# Substitutions in a minibinder against a DUF5675 domain-containing protein

The target was a DUF5675 domain-containing protein from unclassified Ackermannviridae, possibly a single domain of it.

Target sequence: MELELVSKRVVDGATLGDFYVDGEWVGFTLEDGPEGPEGKIDGKTRIPRGRYPIKFREVLSGKTKQYRNKAKYSSFFTWHLELQDVPNYEYVYIHAGNTPEHTLGCILVGYTQEWDKAFVGRSGDCFSAIYKRVQQALVDGDEVWITVQ

Starting minibinder: QEKELSKDQLSDIIDNLELGEENAIALVRPFIKRGISPKAIAEQLKEVSEEVYKEFLEVMKKRLPEYYEEIEQ

Here is the predicted structure of the unmutated complex.
């Protein structure tokens, strides 16, 4: 399975983009802004562009329990989807959220995106749909890769 | 005249309330800055569910007390 995040523009210090699963557009993305001359700033800068494996993070963390216990996610959510081998970044997930304050260095997805705002809408619905497809591929033993560009 | 949340924006607030108070305030604050009053948000949430409305008020009272005061006015 090949995921693709195509960056389009930076708005108010956030990166807006498009998300594809096996060539099919599945939503918009929101990330933090690019690194500046100071380099990485925890929770404030986006990951390096590159191609990364996706695996489950099989850790029963507080965040995993939170998602498993919420009505919107509890019927399907097992483990966070984690990007592997990201230089200088750890715990990089694809997850739900609408604003840069929700990113915490991760990738947010949503069905709607305002042209001039650092925002994605209907993120819970969009995340749920993407999660189920990626989850099925991982459970089937398929490799999942994301190209972030 | 007060602006209202769209159905998608209401759904996003409900989803973030369900995740936690940090998630909720990170979304509510930008909507208020766009000109949607705290009272309008509370009233729209009450139309959806009394339970969601009470949860929202508790979060506002705890984390955004200045906006909670606007809701009571």
């Amino acid at each position: 399975m090949e995921l693709e995040l195509v960056s389009k523009r930076v708005v108010d210090g956030a990166t807006l983009g498009d998300f594809y699963v096996d060539g099919e557009w599945v939503g918009f993305t929101l990330e933090d802004g690019p690194e500046g001359p100071e380099g990485k700033i925890d929770g404030k800068t986006r990951i390096p562009r590159g191609r990364y494996p996706i695996k489950f993070r099989e850790v029963l963390s507080g965040k995993t329990k939170q998602y498993r216990n919420k009505a919107k996610y509890s019927s399907f959510f097992t483990w966070h989807l984690e990007l592997q081998d990201v230089p200088n970044y750890e715990y990089v997930y694809i997850h739900a959220g609408n604003t840069p304050e929700h990113t915490l260095g991760c990738i947010l997805v949503g069905y709607t995106q305002e042209w001039d705002k650092a925002f994605v809408g209907r993120s819970g619905d969009c995340f749920s749909a993407i999660y189920k497809r990626v989850q099925q591929a991982l459970v089937d033993g398929d490799e999942v890769w994301i190209t972030v560009q | 005249q007060e602006k209202e949340l769209s159905k998608d924006q209401l759904s996003d607030i409900i989803d973030n309330l369900e995740l936690g108070e940090e998630n909720a305030i990170a979304l509510v604050r930008p909507f208020i800055k766009r000109g949607i009053s705290p009272k309008a948000i509370a009233e729209q949430l009450k139309e959806v569910s009394e339970e969601v409305y009470k949860e929202f008020l508790e979060v506002m009272k705890k984390r955004l007390p200045e906006y909670y005061e606007e809701i009571e006015q």

All structures and effects on binding described here were computed predictions, not measurements.

## 1. E18L and R34I

The first variant changed E to L at position 18, in the binder's first helix, and R to I at position 34, in its second. E18 had hydrogen-bonded to the backbone of the target's K70–K72 loop, while R34 had formed a salt bridge with target E114 and rested against K117.

The variant was predicted to bind worse, with no reliable placement on the target. Hydrophobic side chains could not have replaced those polar interactions, which may explain the result. The starting sequence remained the working design.

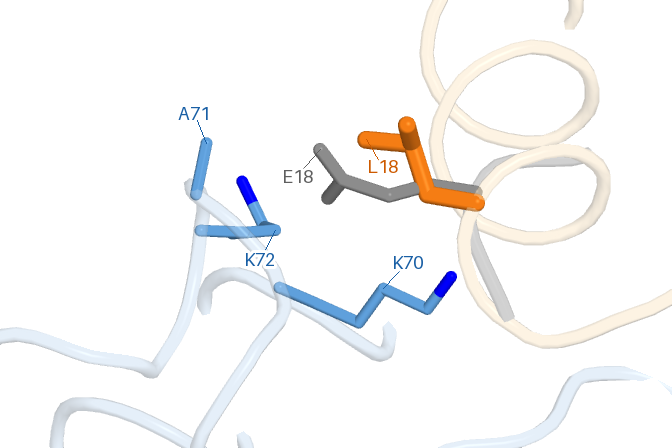
E18L overlaid on the earlier pose near K70, A71 and K72, with the old side chain gray, the new one orange and target residues blue. Here and below, any dashes link polar atoms that lie close in one sampled model; the discussion ignores those that don't recur across predictions.

## 2. A26R and L27I

Two neighbors in the second helix were substituted: A to R at position 26 and L to I at position 27. A26 had lain against target E101 and H102, and L27 against N98 and F119.

Predicted affinity was essentially unchanged, and the working design was kept. Both new residues touched the same partners, and binder N16 gained a hydrogen bond to target H102. Position 26 apparently had room for a longer side chain, although arginine formed no salt bridge with E101.

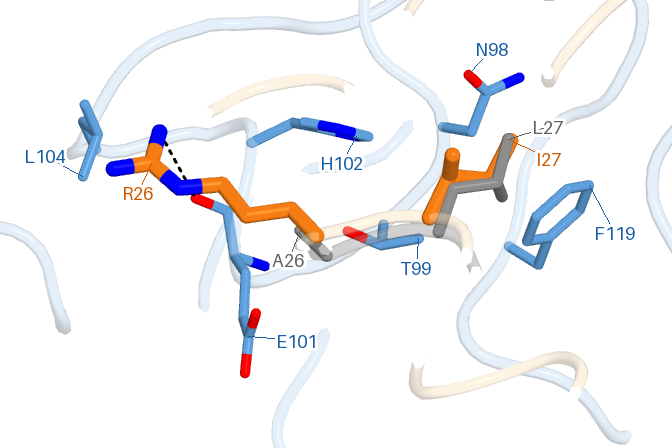
A26R and L27I beside target N98, E101, H102 and F119.

## 3. E18A and R34E

This variant combined E to A at position 18 with R to E at position 34, altering the residues that met the target's K70–K72 loop and its E114 and K117.

It was expected to be a weaker binder, had no well-defined pose and was dropped. Alanine lacked the carboxylate that had probably helped hold the loop, though the charge reversal may also have mattered.

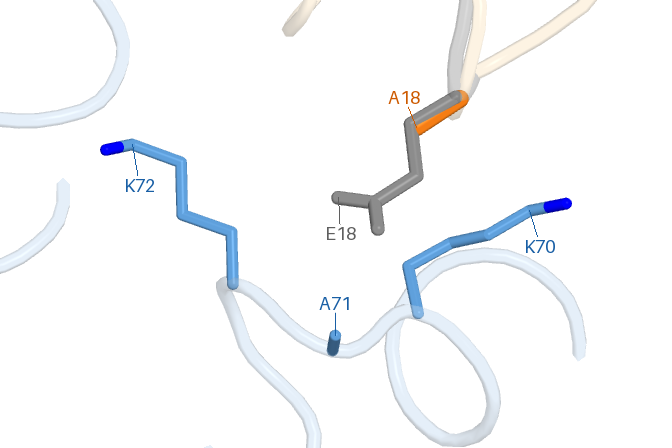
E18A superimposed on the earlier pose beside target K70, A71 and K72.

## 4. F31E and R34Q

The substitutions were F to E at position 31 and R to Q at position 34. F31, in the second helix, had packed against target F119, one turn from the salt bridge between R34 and target E114.

Predicted affinity decreased, and the binding geometry became uncertain. A carboxylate was probably a poor partner for the nonpolar F119 ring, and glutamine could not form a salt bridge. Neither substitution was kept.

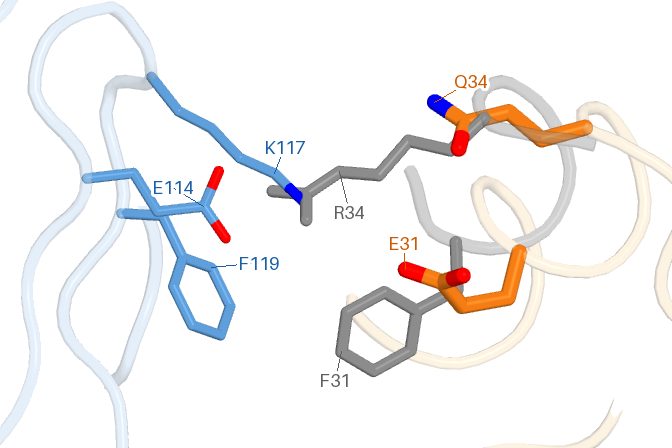
F31E and R34Q near target E114, K117 and F119.

## 5. G20M and F31H

Here G to M at position 20 accompanied F to H at position 31. G20, in the loop between the first two helices, had only grazed target Q66, whereas F31 had rested on F119.

The predicted effect was negative, with no dependable complex, so the working design stood. Histidine may have been too polar for F119, or the loop may have needed glycine's flexibility.

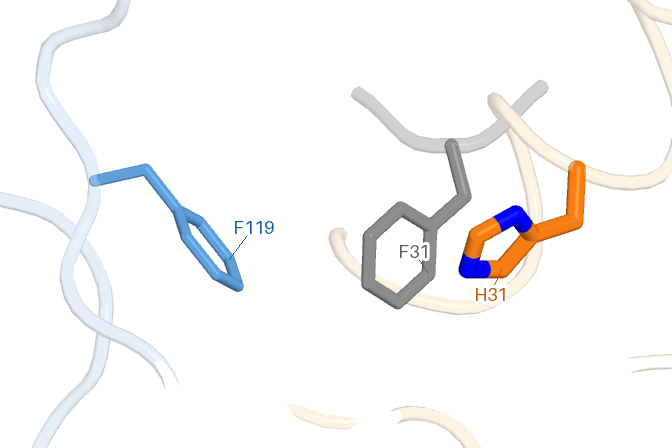
F31H next to target F119.

## 6. N23I and L27G

The second helix received N to I at position 23 and L to G at position 27. The backbone of N23 had hydrogen-bonded to target H102, and L27 had contacted N98 and F119.

This variant was predicted to bind more weakly, could not be placed with confidence and was discarded. Glycine removed a packing side chain and tends to destabilize helices, making it a plausible but unproven cause.

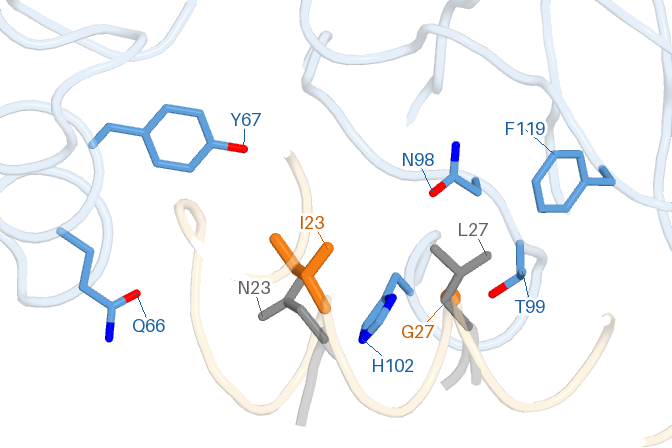
N23I and L27G among target Q66, N98, H102 and F119.

## 7. L27F and K54E

L to F at position 27 was paired with K to E at position 54. L27 had sat against target N98 and F119, while K54, in the fourth helix, had made no lasting target contact.

The pair was expected to make a weaker binder and left the pose unresolved. Since only position 27 lay at the interface, the ring may have been too bulky there. The working design stayed as it was.

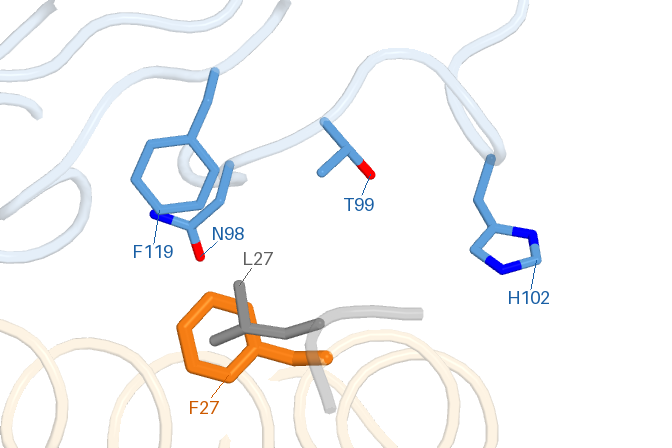
L27F beside target N98, T99, H102 and F119.

## 8. D12S and L19A

Two first-helix side chains were shortened: D to S at position 12 and L to A at position 19. Binder D12 had hydrogen-bonded to target N98 and the R122 backbone and packed against G121. L19 had leaned on target Q66 and Y67, with a backbone hydrogen bond to Q66.

Predicted affinity fell, no trustworthy pose emerged, and the variant was set aside. The smaller residues probably gave up both polar anchoring and nonpolar packing.

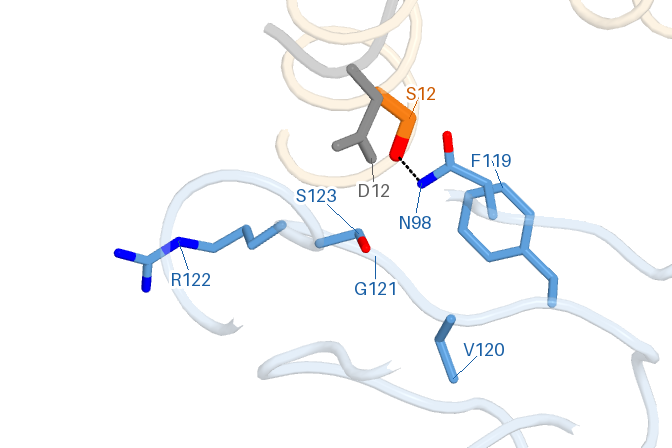
D12S near target N98, G121 and R122.

## 9. D12L and N16E

The next variant carried D to L at position 12 and N to E at position 16. Both original residues had hydrogen-bonded to target N98 from successive turns of the first helix.

It was predicted to bind worse and was not kept, its position on the target being unclear. Leucine's side chain could not form hydrogen bonds and glutamate's could not normally donate them, so the network around N98 was probably disrupted.

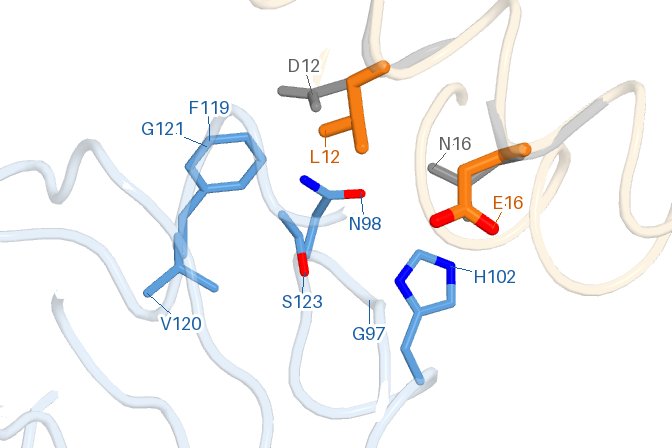
D12L and N16E overlaid on the earlier pose near target N98, H102 and G121.

## 10. D15N and R34E

D to N at position 15, in the first helix, came with R to E at position 34. D15 had formed a salt bridge with target K72, and R34 with E114.

The predicted effect was negative, without a credible docked structure. Asparagine preserved aspartate's shape but not its charge, so the variant probably lost both salt bridges. It was rejected.

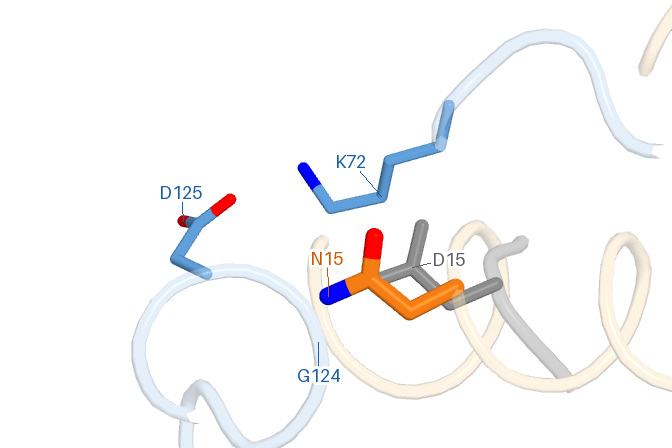
D15N beside target K72, G124 and D125.

## 11. D15Y and F31P

This variant made the substitutions D to Y at position 15 and F to P at position 31, whose original residues had engaged target K72 and F119, respectively.

It was expected to be a weaker binder and found no settled pose. Tyrosine offered lysine no opposite charge, while proline removed an aromatic ring and may have distorted the second helix. The working design was retained.

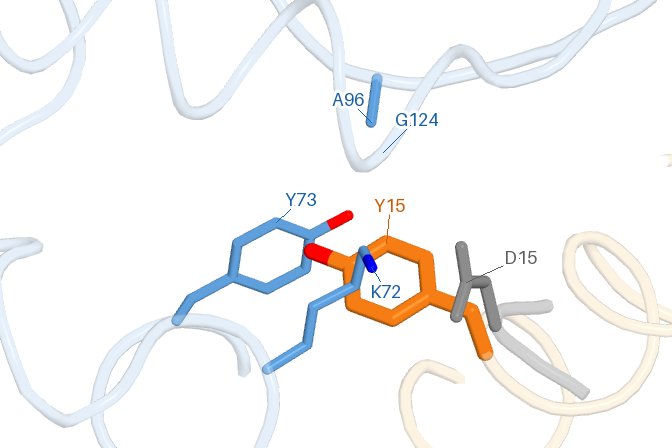
D15Y laid over the earlier pose near target K72 and Y73.

## 12. N23Y and R34M

N to Y at position 23 was combined with R to M at position 34. N23 had bonded through its backbone to target H102, and R34 had paired with E114.

Predicted affinity decreased, the complex was poorly defined, and neither substitution advanced. A backbone bond need not depend on the side chain, so tyrosine's bulk or the loss of arginine's charge seemed likelier explanations.

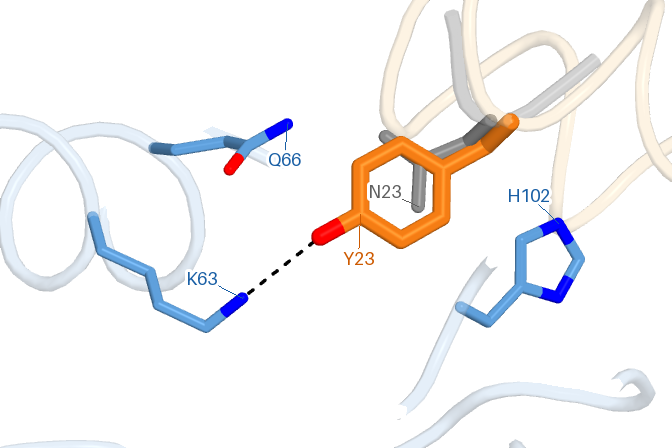
N23Y near target K63, Q66 and H102.

## 13. N23E and P30F

The second helix took N to E at position 23 and P to F at position 30. N23 had made its backbone bond to target H102, while P30 had lacked any consistent target contact.

The variant was predicted to bind far more tightly and became the working design. E23 kept the backbone bond, packed against H102 and hydrogen-bonded to target Q66. F30 settled against target T99 and F119, while binder R34 lost its contacts with E114 and K117. Replacing proline plausibly steadied the helix as well as adding nonpolar packing, but the two substitutions were not tested separately.

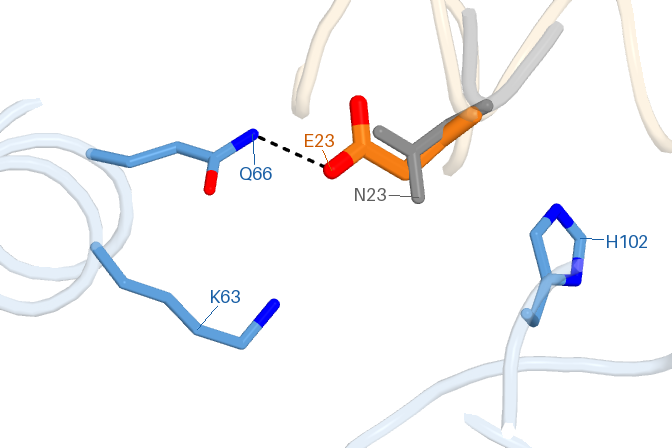
N23E beside target K63, Q66 and H102.

## 14. R29E and R63E

Two charges were reversed: R to E at position 29 and R to E at position 63. R29, in the second helix, had formed a salt bridge with target E101. R63, in the fourth, had no persistent target contact.

The predicted effect was negative, so both arginines stayed. Neither glutamate engaged the target steadily. Replacing the attraction to E101 with a like charge probably outweighed a new salt bridge between binder R34 and the target's D12.

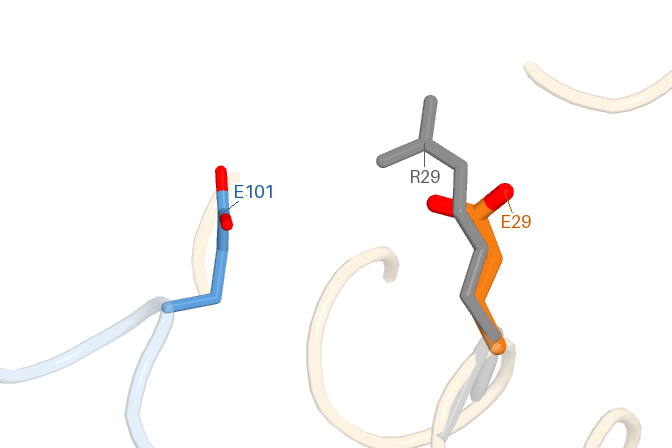
R29E near target E101.

## 15. D12Y and L27V

This variant introduced D to Y at position 12 and L to V at position 27. Binder D12 had bonded to target N98 and the R122 backbone, and L27 had packed against N98 and F119.

It was predicted to bind far worse, lacked a reliable pose and was abandoned. Tyrosine probably could not reproduce aspartate's compact hydrogen bonding, and the shorter valine may have loosened the packing.

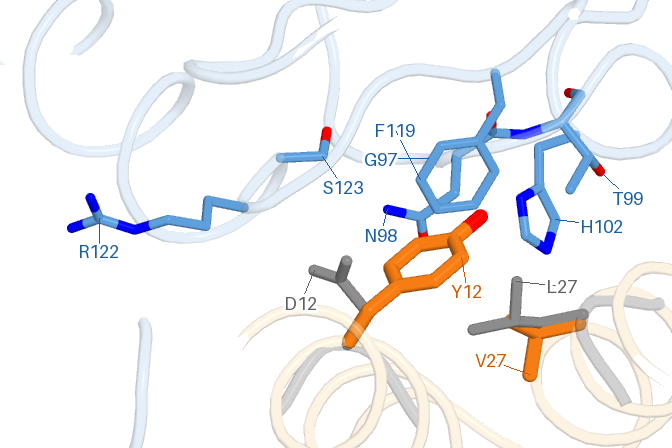
D12Y and L27V superimposed on the earlier pose near target N98, F119 and R122.

## 16. L19F and R34E

L to F at position 19 was joined by R to E at position 34. In the working design, L19 had packed against target Q66, Y67 and Y73, while R34 only brushed the target's D12.

Predicted affinity increased, and both substitutions were carried forward. F19 kept leucine's contacts and also reached target K70, while E34 lay against W115 and K117. Binder Q9 gained a hydrogen bond to target E114, and E23 lost its bond to Q66.

The larger ring probably suited the tyrosine-lined surface. R34E had appeared in variants 3 and 10, both predicted to bind worse, but with different companion substitutions and while R34 still paired with E114.

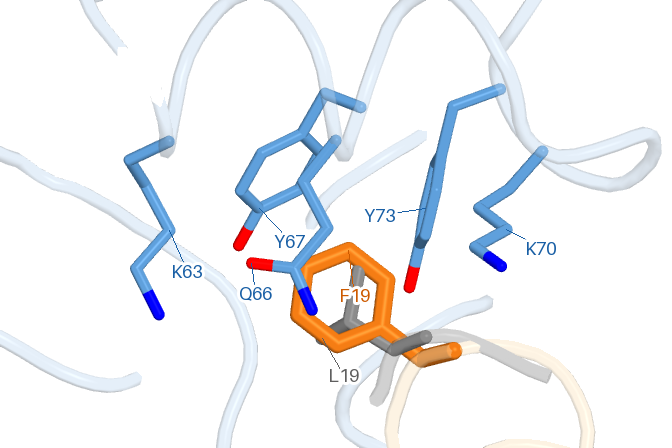
L19F among target Q66, Y67, K70 and Y73.

## 17. A26I and I36V

The substitutions were A to I at position 26 and I to V at position 36. A26 had touched target E101 and H102, and I36, in the loop after the second helix, had rested on W115.

The variant was expected to be a stronger binder and became the working design. Both residues kept the same partners, while binder Q9 gained packing against target F119 and N16 a hydrogen bond to H102. Isoleucine may have filled space better than alanine, but the contacts did not clearly explain the gain.

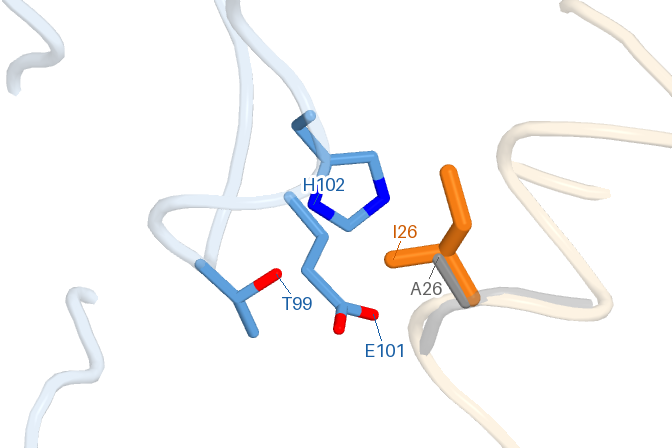
A26I beside target T99, E101 and H102.

## What the predictions favor

Variant 17 was the best design overall, with a confidently modelled interface and far higher predicted affinity than the start. It carried L19F, N23E, A26I, P30F, R34E and I36V.

Final sequence: QEKELSKDQLSDIIDNLEFGEEEAIILVRFFIKEGVSPKAIAEQLKEVSEEVYKEFLEVMKKRLPEYYEEIEQ

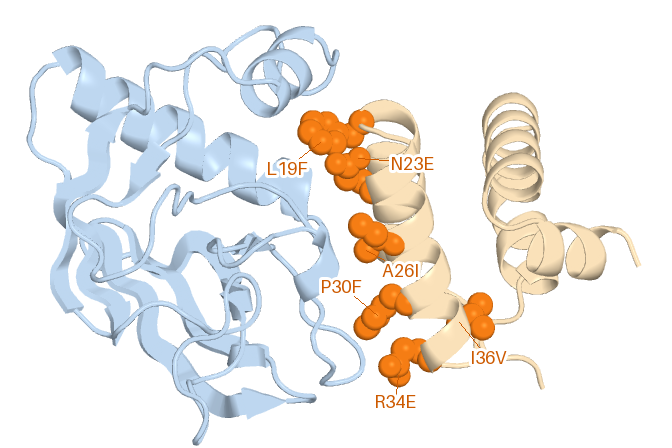
The final complex, with the target pale blue, the binder pale orange and side chains differing from the start as orange spheres.

Because substitutions came in pairs, preferences at single positions remained inferences. The predictions favored a polar first-helix face: binder D12 and N16 bonding to target N98, and D15 pairing with K72. Glutamates at binder positions 23 and 34 formed salt bridges with target K63 and K117 in the final model.

Around these, the predictions favored nonpolar packing. Binder F19 met target Y67 and Y73, and I26 met E101 and H102. A medium-sized aliphatic residue at position 27 and phenylalanines at 30 and 31 gathered around target F119, with F31 and V36 against W115.

They disfavored variants that replaced binder D12, E18 or F31, removed the charge at position 15, reversed it at 29, or put a much smaller or bulkier residue at 27.